Client: The target is a toxin from Tistrella, possibly one domain of it: MGYELSRAAVEDILAAYAYGMAQFGVRQAEDYQAGLSRLLLLIGEHPEMGRVRPEFRPPVRMLGYRRHVIVYTRRPDGNVFVLRLLHGRQDIERLLADL

The starting minibinder is: DDDDDDNYDESLFKKKFDKDFYKKLDKLLSDLRKAVRAGDKAGAFAILADFLKENSEEMSTRNLQRALFIALDFLKDAFKALDEAQ

Modelled complex:
């Protein structure tokens, strides 16, 4: 597997799935999660896909997926480490403040 | 009580750690099954959220990730089966 989720990213993914289930039902939540899972695998194979955001310390890469932004770094061993799945601008600003 | 730092038989230590994960996972799935049978979607997600938070420091990130995806697959299939039975 070319990627690993942080503890925060695990919670973010659960929250996104639960929200989709409550708002749109199981079929839409499944479709959203399947697309997310496919994109995470692709990022693990092609870590350069996300835009580098050097204003963060350490620098991160960001890639949009529907209404979320995937935030990740590349580890020295070549594996992708997914930090967050953020929904909206204020979550990005909180991540920046924590750096 | 720092089991990860002991230099005794690492094979035995790893078997114990795997047992603890599967025991917790089995309990999680049992609790989720009860919530699904009750039709309580919000309760099922609350159970999973509580599990992840309660075990955040006791489990590796790999095991938390495994538990997340196993539980989401279970809930997806269970809720689809409920919809199709109606």
């Amino acid at each position: 597997m070319g990627y690993e989720l942080s503890r925060a990213a695990v919670e973010d993914i659960l929250a996104a799935y639960a929200y989709g289930m409550a708002q749109f039902g199981v079929r839409q939540a499944e479709d959203y999660q399947a697309g997310l899972s496919r994109l995470l695998l692709l990022i693990g194979e092609h870590p350069e896909m996300g835009r580098v955001r050097p204003e963060f310390r350490p620098p991160v890469r960001m890639l949009g997926y529907r209404r979320h932004v995937i935030v990740y770094t590349r580890r020295p061993d070549g594996n992708v480490f997914v930090l967050r799945l953020l929904h909206g601008r204020q979550d990005i600003e909180r991540l920046l403040a924590d750096l | 009580d720092d089991d990860d730092d002991d230099n005794y038989d690492e094979s035995l230590f790893k078997k114990k750690f795997d047992k603890d994960f599967y025991k917790k996972l089995d309990k999680l799935l049992s609790d989720l099954r009860k919530a699904v049978r009750a039709g309580d979607k919000a309760g099922a997600f609350a159970i999973l959220a509580d599990f992840l938070k309660e075990n955040s420091e006791e489990m590796s990130t790999r095991n938390l990730q495994r538990a997340l995806f196993i539980a989401l697959d279970f809930l997806k299939d269970a809720f689809k089966a409920l919809d199709e039975a109606q």

Consultant: All the structures and outcomes here are computed predictions, judged at the binding interface, rather than measurements.

Client: What does p.Lys27Gly/p.Leu52Phe do? Binder Lys27 has no steady target contact, while Leu52, in helix 2, rests against target Val10 and Leu14.

Consultant: Predicted binding is weaker, so the starting design remains the parent. Phe52 meets the same two residues, but binder Thr61 stops packing against target Arg7. The larger ring may shift the fit, or glycine may loosen helix 1.

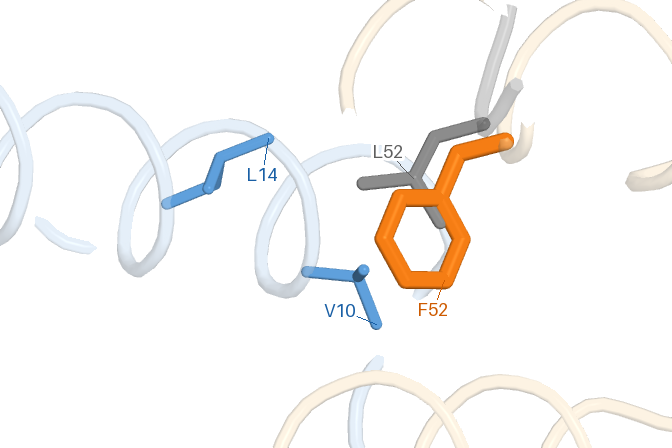
p.Leu52Phe beside target Val10 and Leu14, with the old side chain gray, the new one orange and target residues blue. The close-ups each come from a single predicted structure, whose polar contacts are dashed; the description keeps to bonds found in a majority of the models.

Client: And p.Lys41Arg/p.Leu68Asp? Binder Lys41 makes no lasting contact, and Leu68, in helix 3, sits on target Val10, Ile13 and Leu14.

Consultant: This mutant is far inferior by the score and is dropped. It has no reliable bound arrangement. I suspect Asp68, since burying a charge against hydrophobic side chains is costly, though the edits aren't separated.

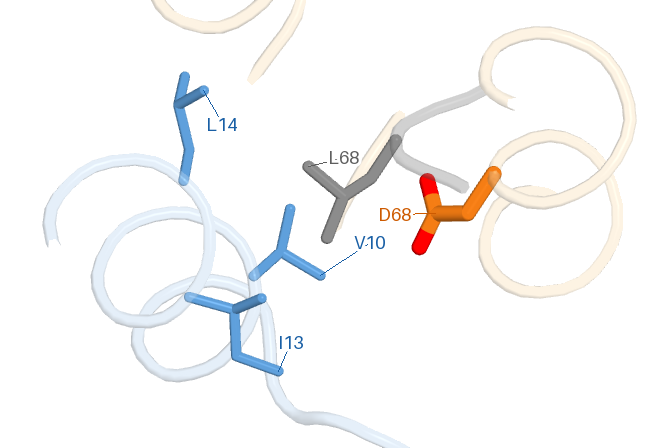
p.Leu68Asp overlaid on the parent's pose, with target Val10, Ile13 and Leu14.

Client: What about p.Leu48Ala/p.Leu68Ser? Binder Leu48, in helix 2, shares target Leu14 with Leu68.

Consultant: The pair is expected to hurt badly and isn't kept. The binder can't be placed with confidence. Shrinking both leucines probably strips away much of the nonpolar surface covering target Leu14.

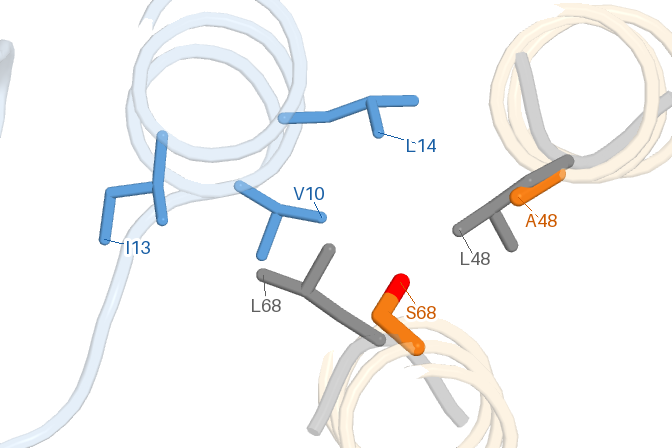
p.Leu48Ala/p.Leu68Ser overlaid on the parent's pose, with target Val10, Ile13 and Leu14.

Client: How does p.Ser60Gln fare? Binder Ser60, in the loop between helices 2 and 3, only grazes target Arg7.

Consultant: Predicted binding is much weaker, so serine stays. No dependable complex emerges, which so light a contact doesn't explain. Serine may help shape the turn into helix 3.

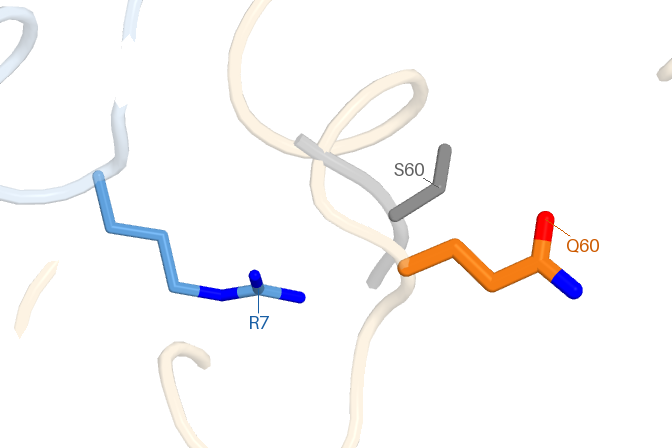
p.Ser60Gln overlaid on the parent's pose, with target Arg7.

Client: Take p.Ala49Leu/p.Asp83Glu. Binder Ala49, in helix 2, brushes target Leu14, and Asp83, in helix 3, brushes target Val26.

Consultant: Together they are predicted to be very harmful, and neither is kept. The binding position becomes uncertain. Leucine may crowd the interface, but this mutant can't assign the blame.

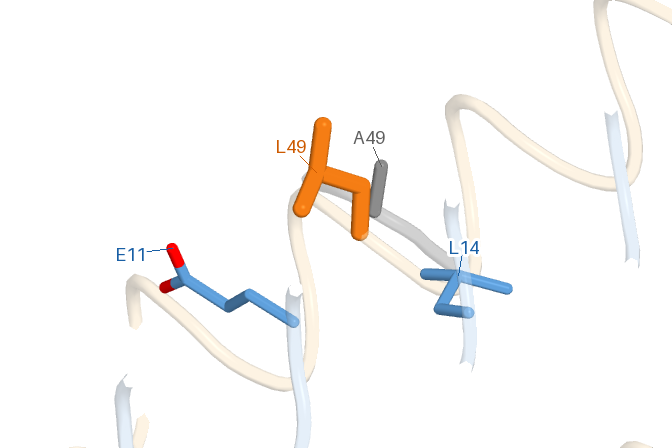
p.Ala49Leu with target Glu11 and Leu14.

Client: What happens with p.Thr61Arg? Binder Thr61, early in helix 3, hydrogen-bonds to target Glu4 and lies against Arg7.

Consultant: Predicted binding is stronger, and this becomes the parent. Arg61 forms a salt bridge with target Glu4 and packs against Glu4, Ser6, Arg7 and Phe81. The charge pairing and longer reach apparently outweigh having the target's positive Arg7 and Arg75 nearby.

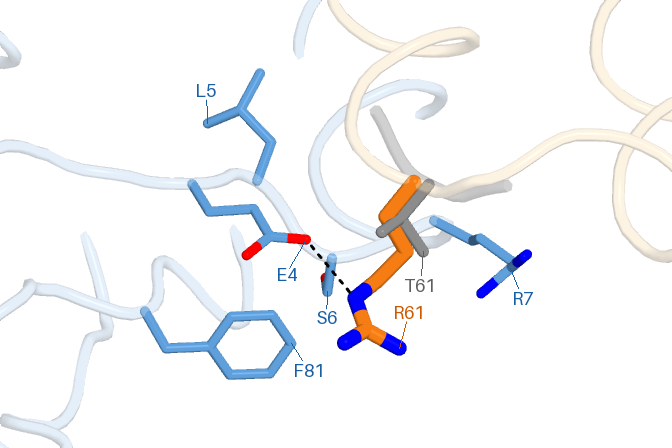
p.Thr61Arg with target Glu4, Leu5, Ser6, Arg7 and Phe81.

Client: And p.Ser56Arg? Binder Ser56, in helix 2, makes a backbone hydrogen bond to target Arg7.

Consultant: It is far inferior to this parent by the score and is set aside. With no trustworthy bound structure, the contacts offer no explanation.

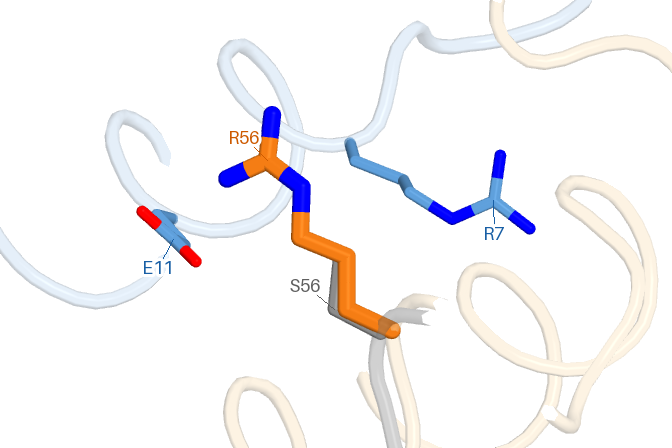
p.Ser56Arg with target Arg7 and Glu11.

Client: What of p.Leu64Glu/p.Leu75Met/p.Lys76Ala, all in helix 3? Binder Leu64 leans on target Arg7, Leu75 has no steady contact, and Lys76 lies against target Glu30.

Consultant: These are expected to hurt greatly, so the parent stands. The mutant finds no convincing placement. Losing leucine's packing and the positive charge beside target Glu30 could both matter, but no edit is isolated.

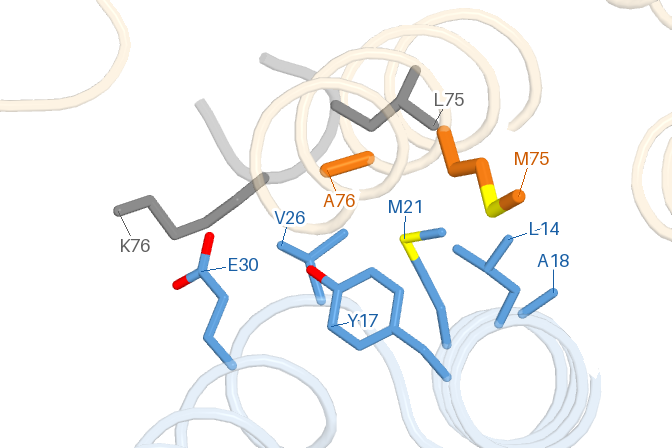
p.Leu75Met/p.Lys76Ala with target Leu14, Tyr17, Ala18, Met21, Val26 and Glu30.

Client: How about p.Ser56Arg/p.Lys76Arg, at the binder positions touching target Arg7 and Glu30?

Consultant: Predicted binding is weaker, and the mutant is dropped. Arg56 keeps the backbone bond, packs against target Arg7 and forms a salt bridge with Glu11. Arg76 forms another with target Glu30, and binder Phe69 gains contact with target Ile13. These additions don't explain the loss, though exposed salt bridges often yield little because water competes for the charges.

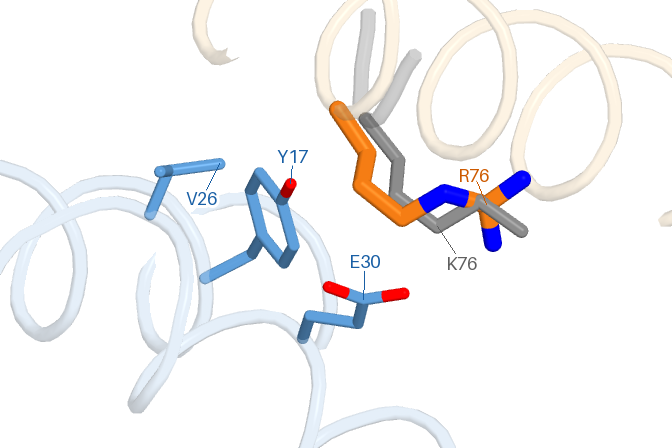
p.Lys76Arg with target Tyr17, Val26 and Glu30.

Client: What does p.Ala49Leu do alone, where the binder's alanine just skims target Leu14?

Consultant: It is predicted to be very harmful and isn't carried forward. Leu49 does pack against target Leu14, but its bulk probably disturbs the neighboring fit. This edit could be enough to explain the earlier loss with p.Asp83Glu.

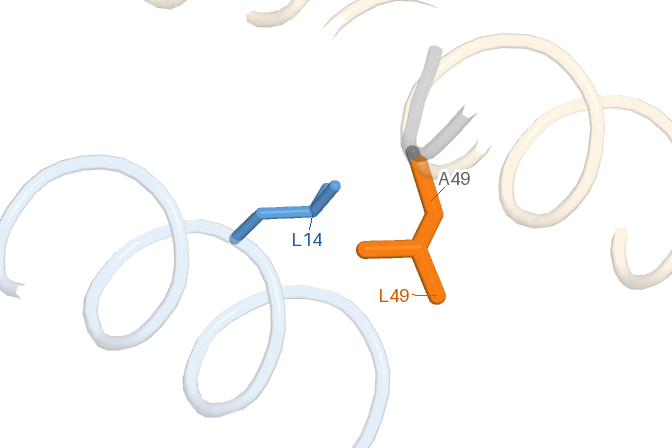
p.Ala49Leu with target Leu14.

Client: And p.Ala49Ser/p.Lys76Arg, replacing that same alanine near target Leu14 and the lysine on target Glu30?

Consultant: This mutant is superior by the score and becomes the parent. Ser49 lightly touches target Glu11 and Leu14, Arg76 lies against Glu30 without a salt bridge, and binder Phe69 gains target Ile13. Serine is probably small enough to fit where leucine crowds, though neither edit can claim the gain alone.

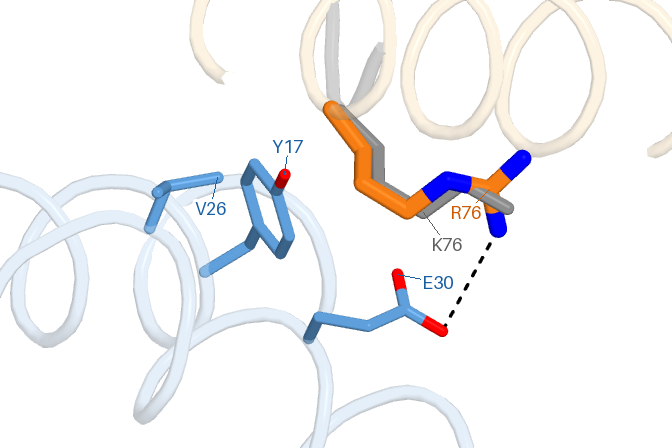
p.Lys76Arg with target Tyr17, Val26 and Glu30.

Client: Consider p.Asp3Val/p.Gln65Asp/p.Leu68Phe. Binder Asp3, in the opening loop, has no steady contact. Gln65, in helix 3, packs against target Leu5 and hydrogen-bonds to its backbone, and Leu68 covers target Val10, Ile13 and Leu14.

Consultant: Predicted binding is far weaker, so all are discarded. The model settles on no reliable complex. Aspartate is shorter than glutamine and lacks its side-chain hydrogen-bond donor, while phenylalanine may overfill the leucine's space. Either could be responsible.

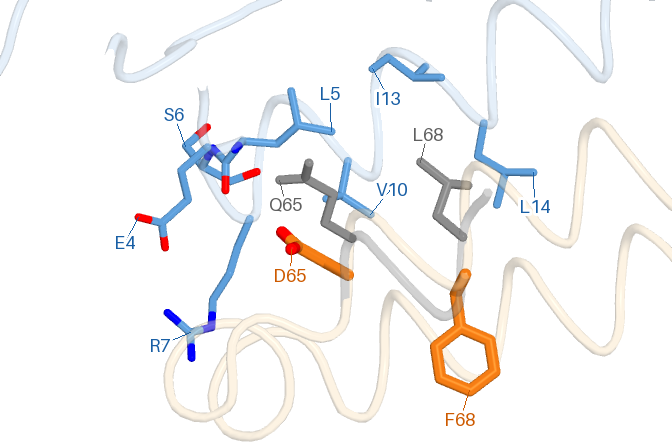
p.Gln65Asp/p.Leu68Phe overlaid on the parent's pose, with target Glu4, Leu5, Ser6, Arg7, Val10, Ile13 and Leu14.

Client: What about p.Asp3Glu/p.Ser56Arg? Binder Asp3 is still free of the target, and in this parent Ser56 hydrogen-bonds to target Arg7 through both backbone and side chain.

Consultant: The pair is expected to hurt a great deal and isn't kept. Glu3 makes no steady contact. Arg56 trades serine's side-chain bond for packing on target Arg7 and a salt bridge with Glu11. Elsewhere, binder Lys53, Phe69 and Leu72 lose target Glu11, Ile13 and Gln33, respectively, which may reflect a shifted fit.

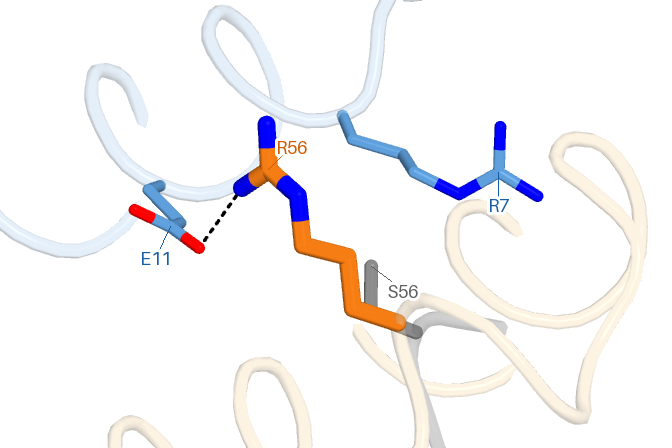
p.Ser56Arg with target Arg7 and Glu11.

Client: And p.Phe13Glu/p.Phe45Leu/p.Ser56Arg? Binder Phe13, in helix 1, has no steady contact. Phe45, in helix 2, rests on target Tyr17, Ala18 and Met21, and Ser56 bonds to target Arg7.

Consultant: Predicted binding is stronger, making this the parent. Glu13 stays clear of the target, Leu45 keeps phenylalanine's partners, and Arg56 again engages target Arg7 and Glu11. Binder Lys53 and Phe69 again lose their contacts with target Glu11 and Ile13. Arg56 makes the same contacts in inferior mutants, so they can't explain the gain. The smaller Leu45 may let helix 2 settle better, or Glu13 may act indirectly.

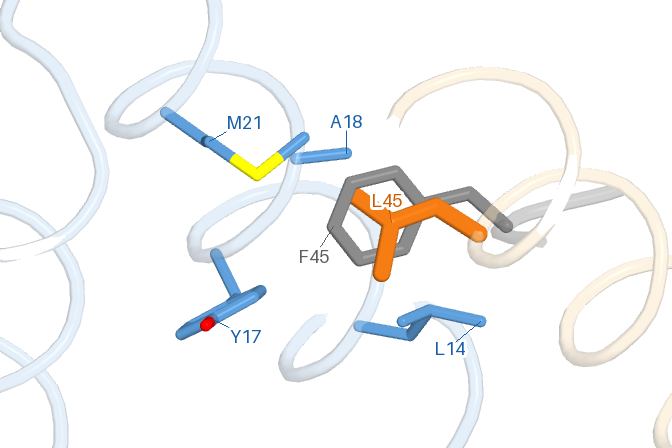
p.Phe45Leu with target Leu14, Tyr17, Ala18 and Met21.

Client: How does p.Lys19Ala do? Binder Lys19, in helix 1, has no lasting target contact.

Consultant: It is predicted to be harmful, so lysine stays. Ala19 makes no steady contact either, leaving the result unexplained by the interface.

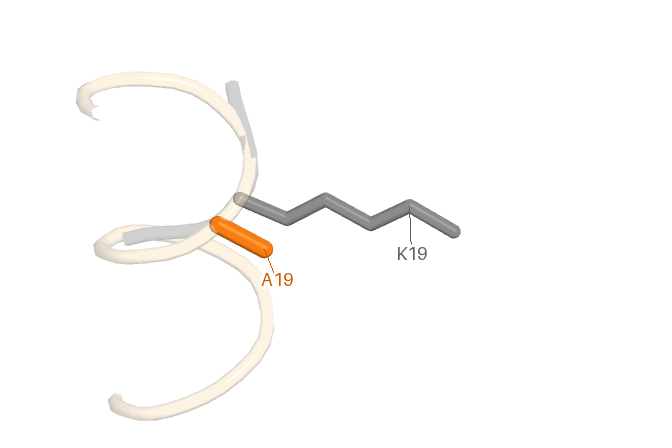
p.Lys19Ala, with no target residue near enough to be drawn.

Client: What about p.Ala42Lys/p.Leu45Met, in helix 2? Binder Ala42 grazes target Met21, and Leu45 sits against target Tyr17, Ala18 and Met21.

Consultant: This mutant is far inferior by the score and is dropped. Lys42 has no steady contact, and Met45 keeps target Ala18 and Met21 but loses Tyr17. Thinner coverage of this hydrophobic patch is a plausible cause, though the lysine may contribute.

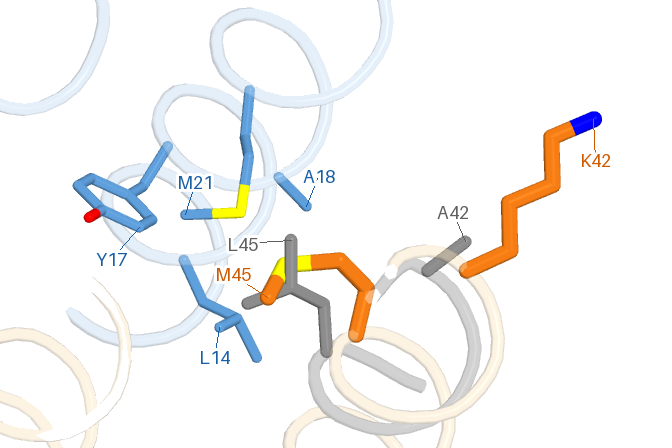
p.Ala42Lys/p.Leu45Met with target Leu14, Tyr17, Ala18 and Met21.

Client: Which design comes out best overall?

Consultant: The current parent, carrying p.Phe13Glu/p.Phe45Leu/p.Ala49Ser/p.Ser56Arg/p.Thr61Arg/p.Lys76Arg. Its predicted binding is far stronger than the starting design's, and its interface is modelled with confidence: DDDDDDNYDESLEKKKFDKDFYKKLDKLLSDLRKAVRAGDKAGALAILSDFLKENREEMSRRNLQRALFIALDFLRDAFKALDEAQ

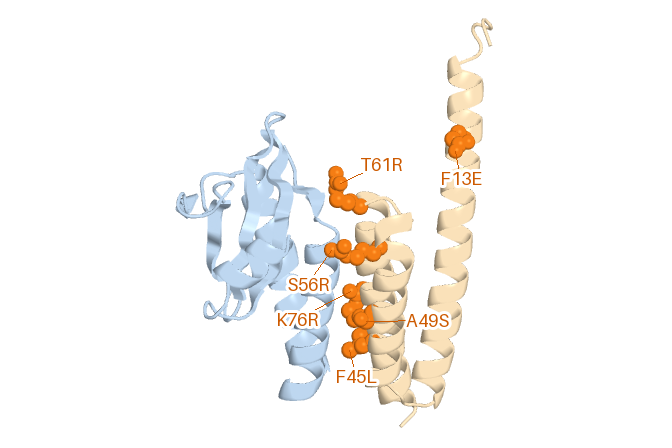
The whole final complex, target pale blue and binder pale orange, with side chains that differ from the start as orange spheres.

Client: So what does this target want from a binder?

Consultant: The predictions favor a hydrophobic face formed by helices 2 and 3. Binder Leu48, Leu52 and Leu68 cover the patch of target Val10, Ile13 and Leu14, while Leu45, Leu72 and Phe79 extend over the region of target Tyr17, Ala18, Met21 and Val26, with Lys41 at its edge.

Around that face, they favor Arg61 reaching target Glu4, the only gain traced to a single edit. The best design also keeps Gln65 bonded to the backbone of target Leu5, Phe69 against that leucine, Leu64 and the Met59 backbone at target Arg7, and a long positive side chain at binder position 76 beside target Glu30.

They favor a small residue at binder position 49 and serine over glutamine at 60. They disfavor mutants that put charged, small polar or aromatic residues at 68, although each carries other edits too. Binder Arg56 appears in an improvement only alongside p.Phe13Glu/p.Phe45Leu, so avoid assuming that an extra salt bridge or contact means stronger predicted binding.